# Side-chain changes in an antibody Fv modelled against a RelE family toxin

The starting design was an antibody Fv positioned against a type II toxin-antitoxin system RelE family toxin from Promicromonospora. All structures and outcomes described here were computed, and none was tested by experiment.

Target sequence: MSKRYSIAYRSSALRDLDKLRKSDQRAADKVKAAIDKLADEPRPWGSTKLSGHSEYRIAVNDHRVIYEISDAEVTVTVVKIGNRRDVYRGW

Starting design: VH: QVQLVESGAEVKKPGSSVKVSCKASGGTFNNDHFSWVRQAPGRGLEWMGRFNPAFGTANYAQNFPGRVTITADKSTSTVYMELRSLTSDDTAVYYCARNDGGSNLDVWGQGTMVTVSS VL: AIRMTQSPSTLSASVGDRVTITCRASQTISDGVAWYQQKPGKAPKLLIYDDDLLESGVPSRFSGSGSGTEFTLTISSLQPDDFATYYCQQVSSSGTFTFGQGTRLEIK

Predicted starting complex, target first:
Amino acid sequence: MSKRYSIAYRSSALRDLDKLRKSDQRAADKVKAAIDKLADEPRPWGSTKLSGHSEYRIAVNDHRVIYEISDAEVTVTVVKIGNRRDVYRGW
Amino acid sequence: QVQLVESGAEVKKPGSSVKVSCKASGGTFNNDHFSWVRQAPGRGLEWMGRFNPAFGTANYAQNFPGRVTITADKSTSTVYMELRSLTSDDTAVYYCARNDGGSNLDVWGQGTMVTVSS
Amino acid sequence: AIRMTQSPSTLSASVGDRVTITCRASQTISDGVAWYQQKPGKAPKLLIYDDDLLESGVPSRFSGSGSGTEFTLTISSLQPDDFATYYCQQVSSSGTFTFGQGTRLEIK
């Protein structure tokens, strides 16, 4: 039976989600639901490991969720949420 | 670094089955997803299916109705693809490949030539 | 399943040329498109993923762009090593993969 991961957020990712909720609540709900599913499967078919980085991302329509996986701590940490056009800025 | 090494070339008769193996090394087997992709001589790439060792689950392409089974042996870090009811149209190179996070195929095996001839 | 159609099927070009290969999807793609290079007798090599992100170790003359149903691979200044066949690829949320039929890039 696969482990269930804890979901944690960096403070900036919580702010990203709050901004999205204020501008588009339906999109924010879908993003939150996709994040919550990572607890049961941190590497779903919809995820991509970012080349040259330790982080992964999932796609939710035009939005991307960048996250880290700690198998040792059984934790997924959400790092950034944004539109695909600019979420990788500074990456 | 993950490496994928496939089993050797095979010659098969129509109506028989073939089972190709893919041994993974240099990574964490349960964290990767594995796909099988074939390529007929002079033709394009054709995805056959994928396997997730963590859950023991597979998804298959619709153009191989009931003919493909993908399995794994975690103790040897080996993935298998079995193709049944072979015809000459199944003559191809069969690649295993790794899905790092599920969206792309960043590591590939060397390919296994399977020839189906009467 | 989503169909991916590449154009052109064959492209002749000279060293130094800027070349563009197009991939059109039968439905809107939100999970990202990948591009692969394949030389004869070799396995494919990942170049671009998530529409426009460069795989580590791939030369910067390769770039990707596109959204929705139309995606492109561009080589800004073609080198001798770039003559190969190129494939686009998408993955559905259900975990099924689709490759384009390929574009063969030949020396003129």

Binder residues carry the prefix HC (heavy chain) or LC (light chain), and unprefixed residues belong to the target. Numbering is sequential along each chain.

The Fv sat along the target loop running from Glu41 to Gly52. HC Asn31 and HC His33 hydrogen-bonded to Arg43, while HC Arg50, LC Phe97 and others lay against Trp45. CDR-H3 followed Ser47 to Lys49, and LC Tyr49, a framework residue, covered Thr48, Leu50 and Ser51. Alongside this loop, LC Asp50 and LC Asp51 formed salt bridges with a basic patch made of Arg57, Arg64 and Arg84.

1. Phenylalanine in place of LC Val91, in CDR-L3, made predicted binding stronger. The valine had only grazed Trp45, whereas the ring rested against both Trp45 and Gly46. The added packing probably outweighed the loss of hydrogen bonds between HC Ser103 and the Ser47 backbone. This variant became the best design so far.

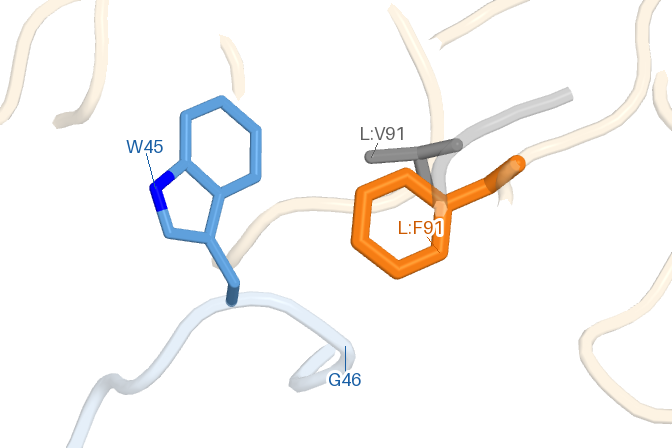
Phenylalanine in place of LC Val91 beside Trp45 and Gly46, with the old side chain gray, the new one orange and target residues blue. Throughout, dashed lines are the polar contacts of just the one model drawn; the description keeps to bonds found in a majority of the models.

2. With arginine in place of HC Gly101, the variant came out far behind in the prediction. The CDR-H3 glycine had made slight contact with Pro44, Ser47 and Thr48, and without it the Fv could not be placed reliably. The loop may have had no room there for a long side chain.

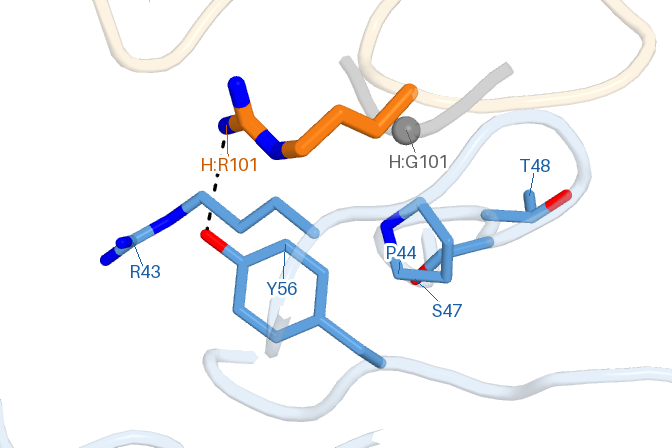
Arginine in place of HC Gly101, with Arg43, Pro44, Ser47, Thr48 and Tyr56.

3. Histidine in place of HC Asn104, also in CDR-H3, gave weaker predicted binding. The ring packed against Thr48, which the asparagine had hardly reached. HC Asp100 also gained a salt bridge to Arg43, along with packing and a hydrogen bond at Tyr56. These gains did not explain the decline, and the asparagine was kept.

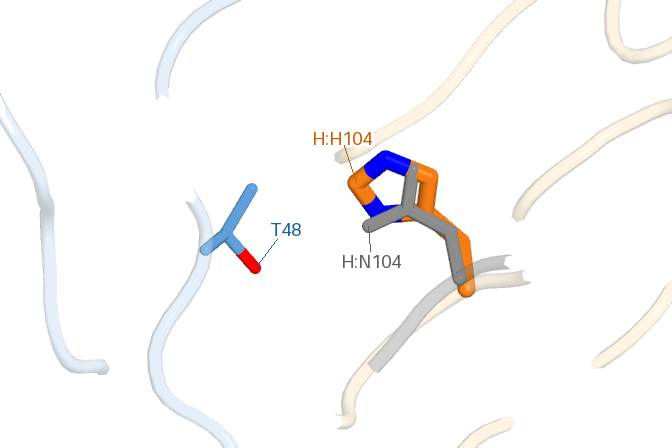
Histidine in place of HC Asn104, next to Thr48.

4. Phenylalanine in place of HC Arg50 left predicted binding much weaker. The CDR-H2 arginine had lain against Trp45, and the variant had no dependable binding position. Arginine can pair its flat, charged end with a tryptophan ring, and a shorter, rigid aromatic side chain may have been unable to reproduce that fit.

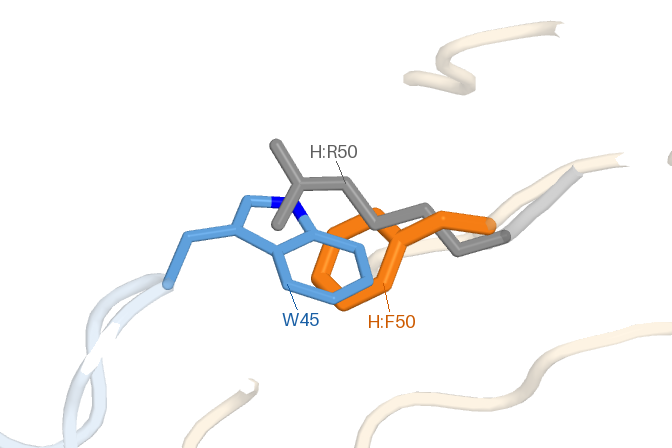
Phenylalanine in place of HC Arg50 near Trp45, overlaid on the earlier design's pose.

5. Asparagine in place of LC Asp50, together with threonine in place of LC Glu55, put the variant well behind in the prediction. Both changes removed a negative charge from CDR-L2. The asparagine still hydrogen-bonded to Arg57 and Tyr88, but the salt bridges to Arg57 and Arg64 were gone. The shorter threonine lost the glutamate's hydrogen bond to Ser51, and LC Ser56 lost its bond to Gly52. Losing charge opposite the arginines was a plausible cause, although the two changes were not separated.

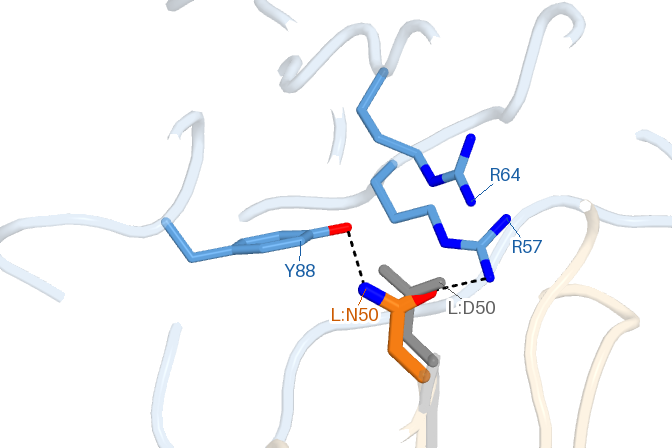
Asparagine in place of LC Asp50, with Arg57, Arg64 and Tyr88.

6. Leucine in place of HC Gly102 was paired with tryptophan in place of LC Phe91, and predicted binding was far weaker. The glycine had shared a backbone hydrogen bond with Ser47, and the phenylalanine had covered Trp45 and Gly46. The variant's placement was uncertain. Both changes added bulk against the same short stretch of target, so either could have crowded it.

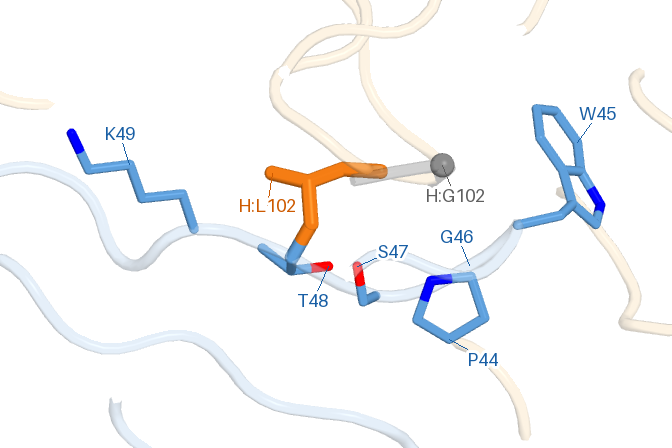
Leucine in place of HC Gly102, beside the target loop from Pro44 to Lys49.

7. Threonine in place of HC Gly102, with serine in place of LC Asp31, also came out far behind in the prediction. No reliable complex was obtained. A branched side chain may have hindered the close backbone approach to Ser47. In CDR-L1, the aspartate had bonded to Arg57 through its backbone, which serine could also offer, but the change removed a negative charge near that arginine. Either effect could have contributed.

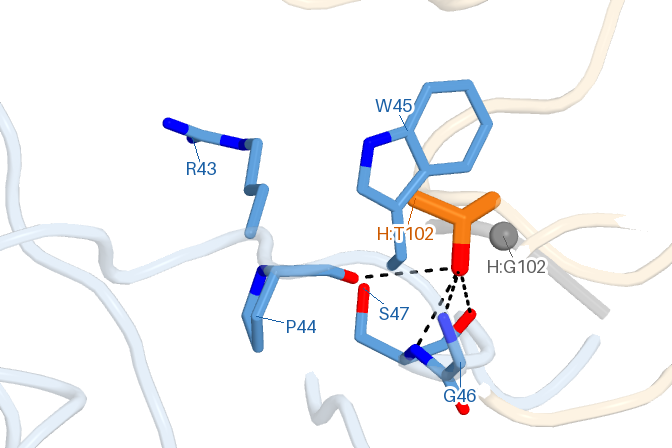
Threonine in place of HC Gly102, beside the target loop from Arg43 to Ser47.

8. Leucine in place of HC His33 and phenylalanine in place of LC Leu53 together made predicted binding much weaker. The CDR-H1 histidine had hydrogen-bonded to the Arg43 backbone and packed against Pro44 and Trp45, while the CDR-L2 leucine had rested on Tyr88. The variant did not settle into a credible position. A leucine side chain cannot supply the histidine's hydrogen bond, but the larger ring near Tyr88 may have mattered too.

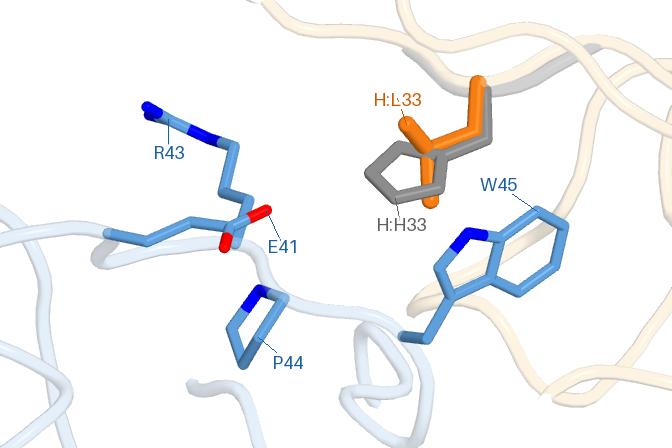
Leucine in place of HC His33 with Glu41, Arg43, Pro44 and Trp45, overlaid on the earlier design's pose.

9. With isoleucine in place of HC Asn99 and glycine in place of HC Asp100, the variant fell far behind in the prediction. The asparagine had only brushed Trp45, whereas the aspartate had packed against Lys49 and shared a backbone hydrogen bond with it. The new contacts could not be established. A branched residue followed by a very flexible one may have altered the shape of CDR-H3.

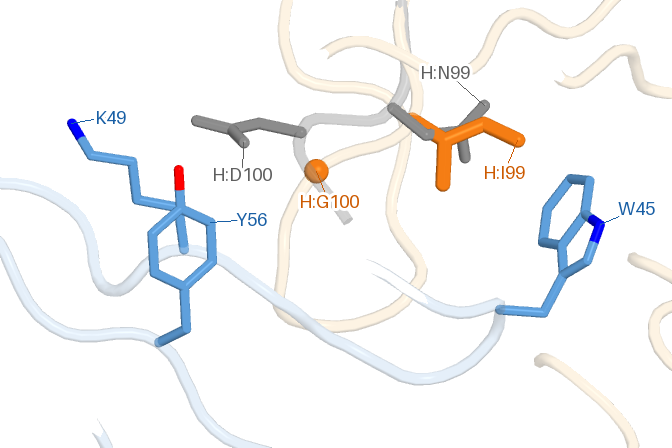
Isoleucine in place of HC Asn99 and glycine in place of HC Asp100 with Trp45, Lys49 and Tyr56, overlaid on the earlier design's pose.

10. Tyrosine in place of both HC His33 and HC Ser103 weakened predicted binding sharply. The original side chains had hydrogen-bonded to the Arg43 backbone and to Thr48, respectively, and the variant could not be positioned with confidence. Tyrosine carries its hydroxyl much farther from the main chain, so it may have overshot either partner.

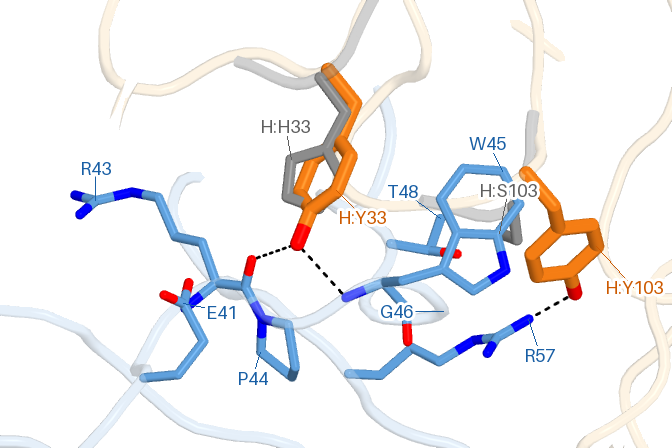
Tyrosine in place of HC His33 and HC Ser103, with Glu41, Arg43 to Gly46, Thr48 and Arg57.

11. Glutamate in place of HC Gly101 came out far behind in the prediction. As with arginine, the light contacts with Pro44, Ser47 and Thr48 gave way to an unresolved placement. Similar results from opposite charges suggested a need for glycine's small size or backbone freedom.

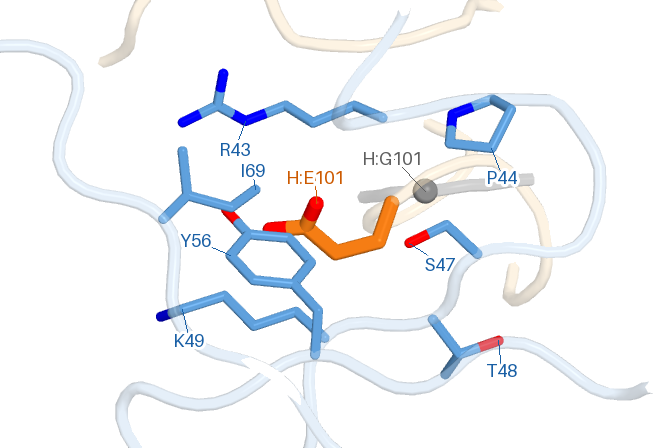
Glutamate in place of HC Gly101 with Arg43, Pro44, Ser47 to Lys49, Tyr56 and Ile69, overlaid on the earlier design's pose.

12. Tyrosine in place of LC Ser30, in CDR-L1, left predicted binding essentially unchanged. It kept the serine's packing against Asn61 and its backbone hydrogen bond to Arg64, and it also reached Asp62. The site apparently had room for a ring but gained little from one. The change was not carried forward.

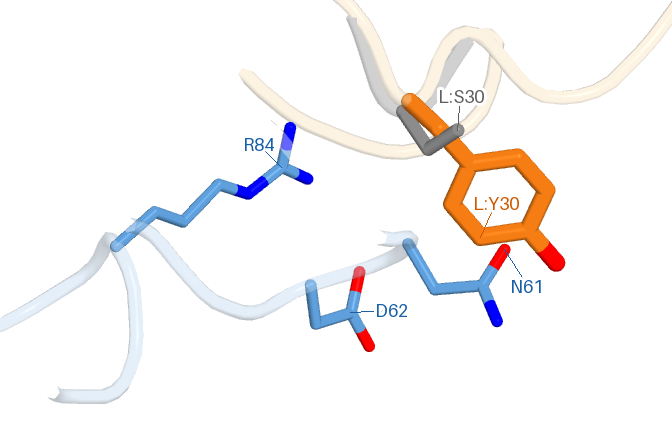
Tyrosine in place of LC Ser30, with Asn61, Asp62 and Arg84.

13. Glutamine in place of HC Asp100, combined with valine in place of LC Ser56, came out ahead in the prediction. The glutamine still packed against Lys49, though without the aspartate's backbone hydrogen bond. In CDR-L2, the valine kept a backbone bond to Ser51 and packed against it, giving up the serine's other bonds to Ser51 and Gly52. Closer nonpolar contact may have compensated, but neither change could be credited alone. Both joined LC Phe91 in the best design so far.

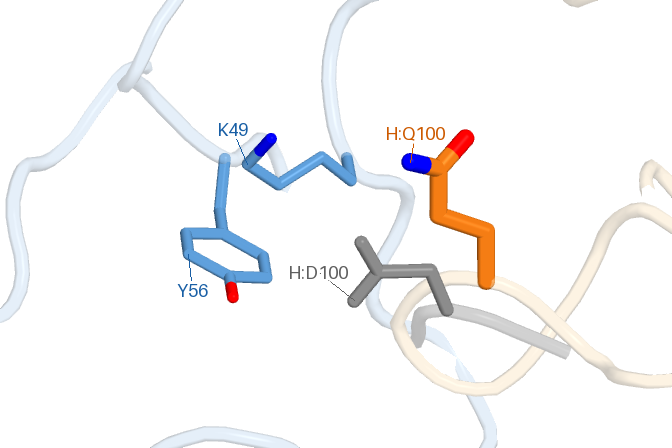
Glutamine in place of HC Asp100, with Lys49 and Tyr56.

14. Leucine in place of LC Phe91, with isoleucine in place of LC Ser94, gave much weaker predicted binding. The leucine still touched Trp45 but no longer covered Gly46, and a new contact between HC Phe55 and Ser2 did not make up the difference. Neither residue at LC position 94 made lasting contact with the target. Loss of the flat ring was the more visible cause, though the isoleucine could have disturbed CDR-L3 indirectly.

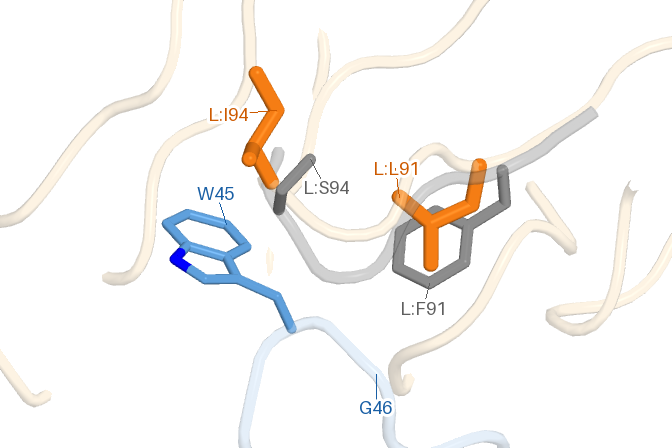
Leucine in place of LC Phe91 and isoleucine in place of LC Ser94, with Trp45 and Gly46.

15. Predicted binding with asparagine in place of LC Leu53 was far weaker. Both side chains packed against Tyr88, so the contacts alone did not account for the drop. A polar amide probably made a poorer partner for the aromatic ring than a hydrocarbon side chain of similar size.

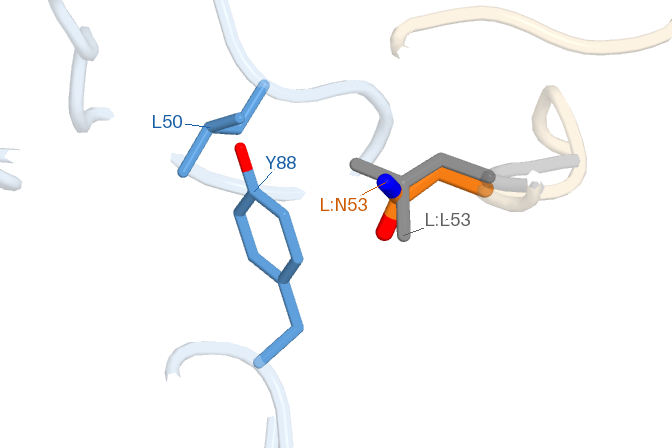
Asparagine in place of LC Leu53, with Leu50 and Tyr88.

16. Tryptophan in place of LC Phe91, this time as a single change, came out well behind in the prediction. It packed against Gly46 but lost the phenylalanine's contact with Trp45. Taken with the valine and leucine results, this suggested a space suited to a single flat ring, with the larger indole fitting poorly.

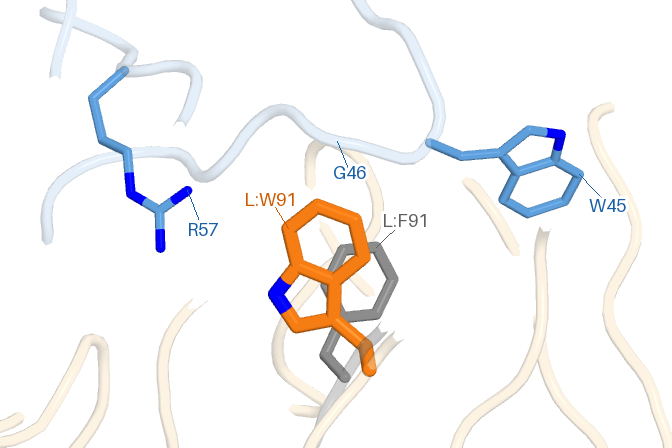
Tryptophan in place of LC Phe91, with Trp45, Gly46 and Arg57.

17. Tyrosine in place of HC Phe55, in CDR-H2, came out about level in the prediction. The ring still packed against Glu41, and the residue gained a hydrogen bond to the Asp40 backbone, while HC Asn52 lost one to Glu41. The gain and loss may have cancelled, and the change was not kept.

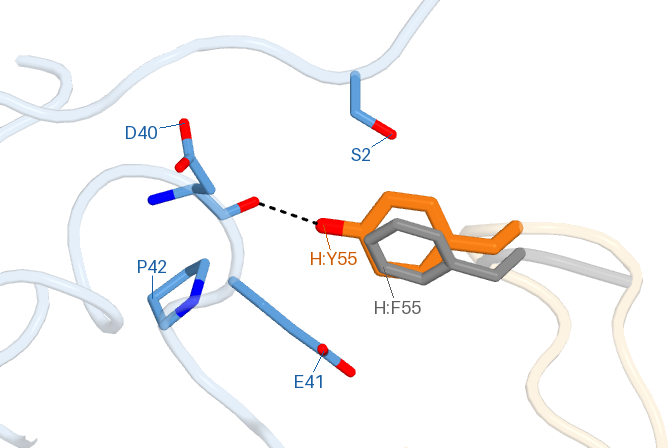
Tyrosine in place of HC Phe55, with Ser2, Asp40, Glu41 and Pro42.

18. Serine in place of HC Phe55, together with aspartate in place of LC Ser30, made predicted binding stronger. The new serine had no persistent target contact, and both the packing against Glu41 and the bond to it from HC Asn52 disappeared. The aspartate kept the existing contacts with Asn61 and Arg64. HC Gln100 gained packing against Thr48 and a bond to the Lys49 backbone, and HC Gly102 gained a backbone bond with Gly46. HC His33 and LC Phe91 meanwhile lost their packing against Trp45. Extra negative charge near the basic patch, or a closer seating of CDR-H3, may have helped, but the two changes were not tested separately. Both were kept.

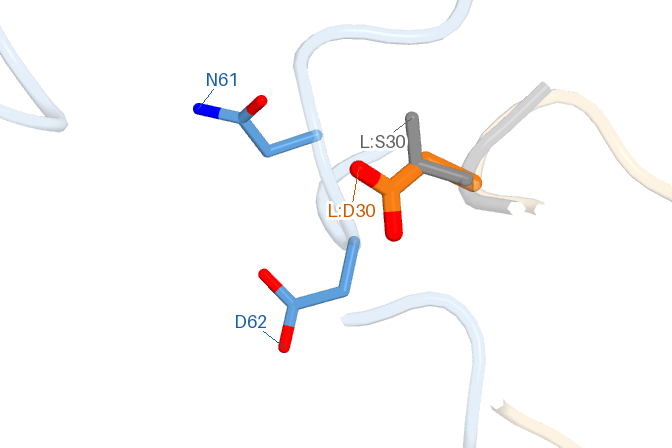
Aspartate in place of LC Ser30, with Asn61 and Asp62.

This last variant was the best overall. It differed from the start by HC Ser55, HC Gln100, LC Asp30, LC Val56 and LC Phe91. Its predicted binding was much stronger than that of the starting design, and its interface was modelled with confidence.

Final design: VH: QVQLVESGAEVKKPGSSVKVSCKASGGTFNNDHFSWVRQAPGRGLEWMGRFNPASGTANYAQNFPGRVTITADKSTSTVYMELRSLTSDDTAVYYCARNQGGSNLDVWGQGTMVTVSS VL: AIRMTQSPSTLSASVGDRVTITCRASQTIDDGVAWYQQKPGKAPKLLIYDDDLLEVGVPSRFSGSGSGTEFTLTISSLQPDDFATYYCQQFSSSGTFTFGQGTRLEIK

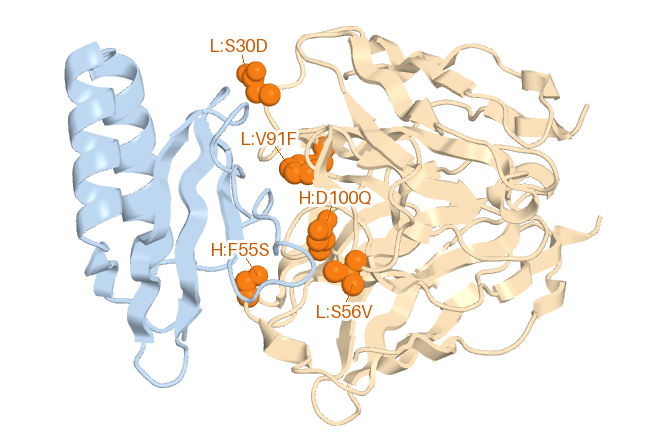
The final complex, with the target pale blue, the binder pale orange and side chains that differ from the start shown as orange spheres.

Against the loop from Arg43 to Ser51, the predictions favored a close fit rich in backbone hydrogen bonds. That meant glycine at HC position 101 and, on evidence from paired changes, HC Gly102, HC Ser103 and HC His33. Around Trp45 and Gly46 they favored HC Arg50 and LC Phe91, with LC Phe97 also contributing packing. At the basic patch they favored acidic partners, with LC Asp50 and LC Asp51 supplying the salt bridges, and beside Tyr88 they favored the nonpolar LC Leu53.

HC position 55 and LC position 30 tolerated both large and small side chains, and contact with Glu41 appeared dispensable. HC Gln100 and LC Val56 were supported only as a pair. The predictions argued against bulk at the tip of CDR-H3, an oversized ring at LC position 91, a polar amide against Tyr88 and loss of negative charge from CDR-L2.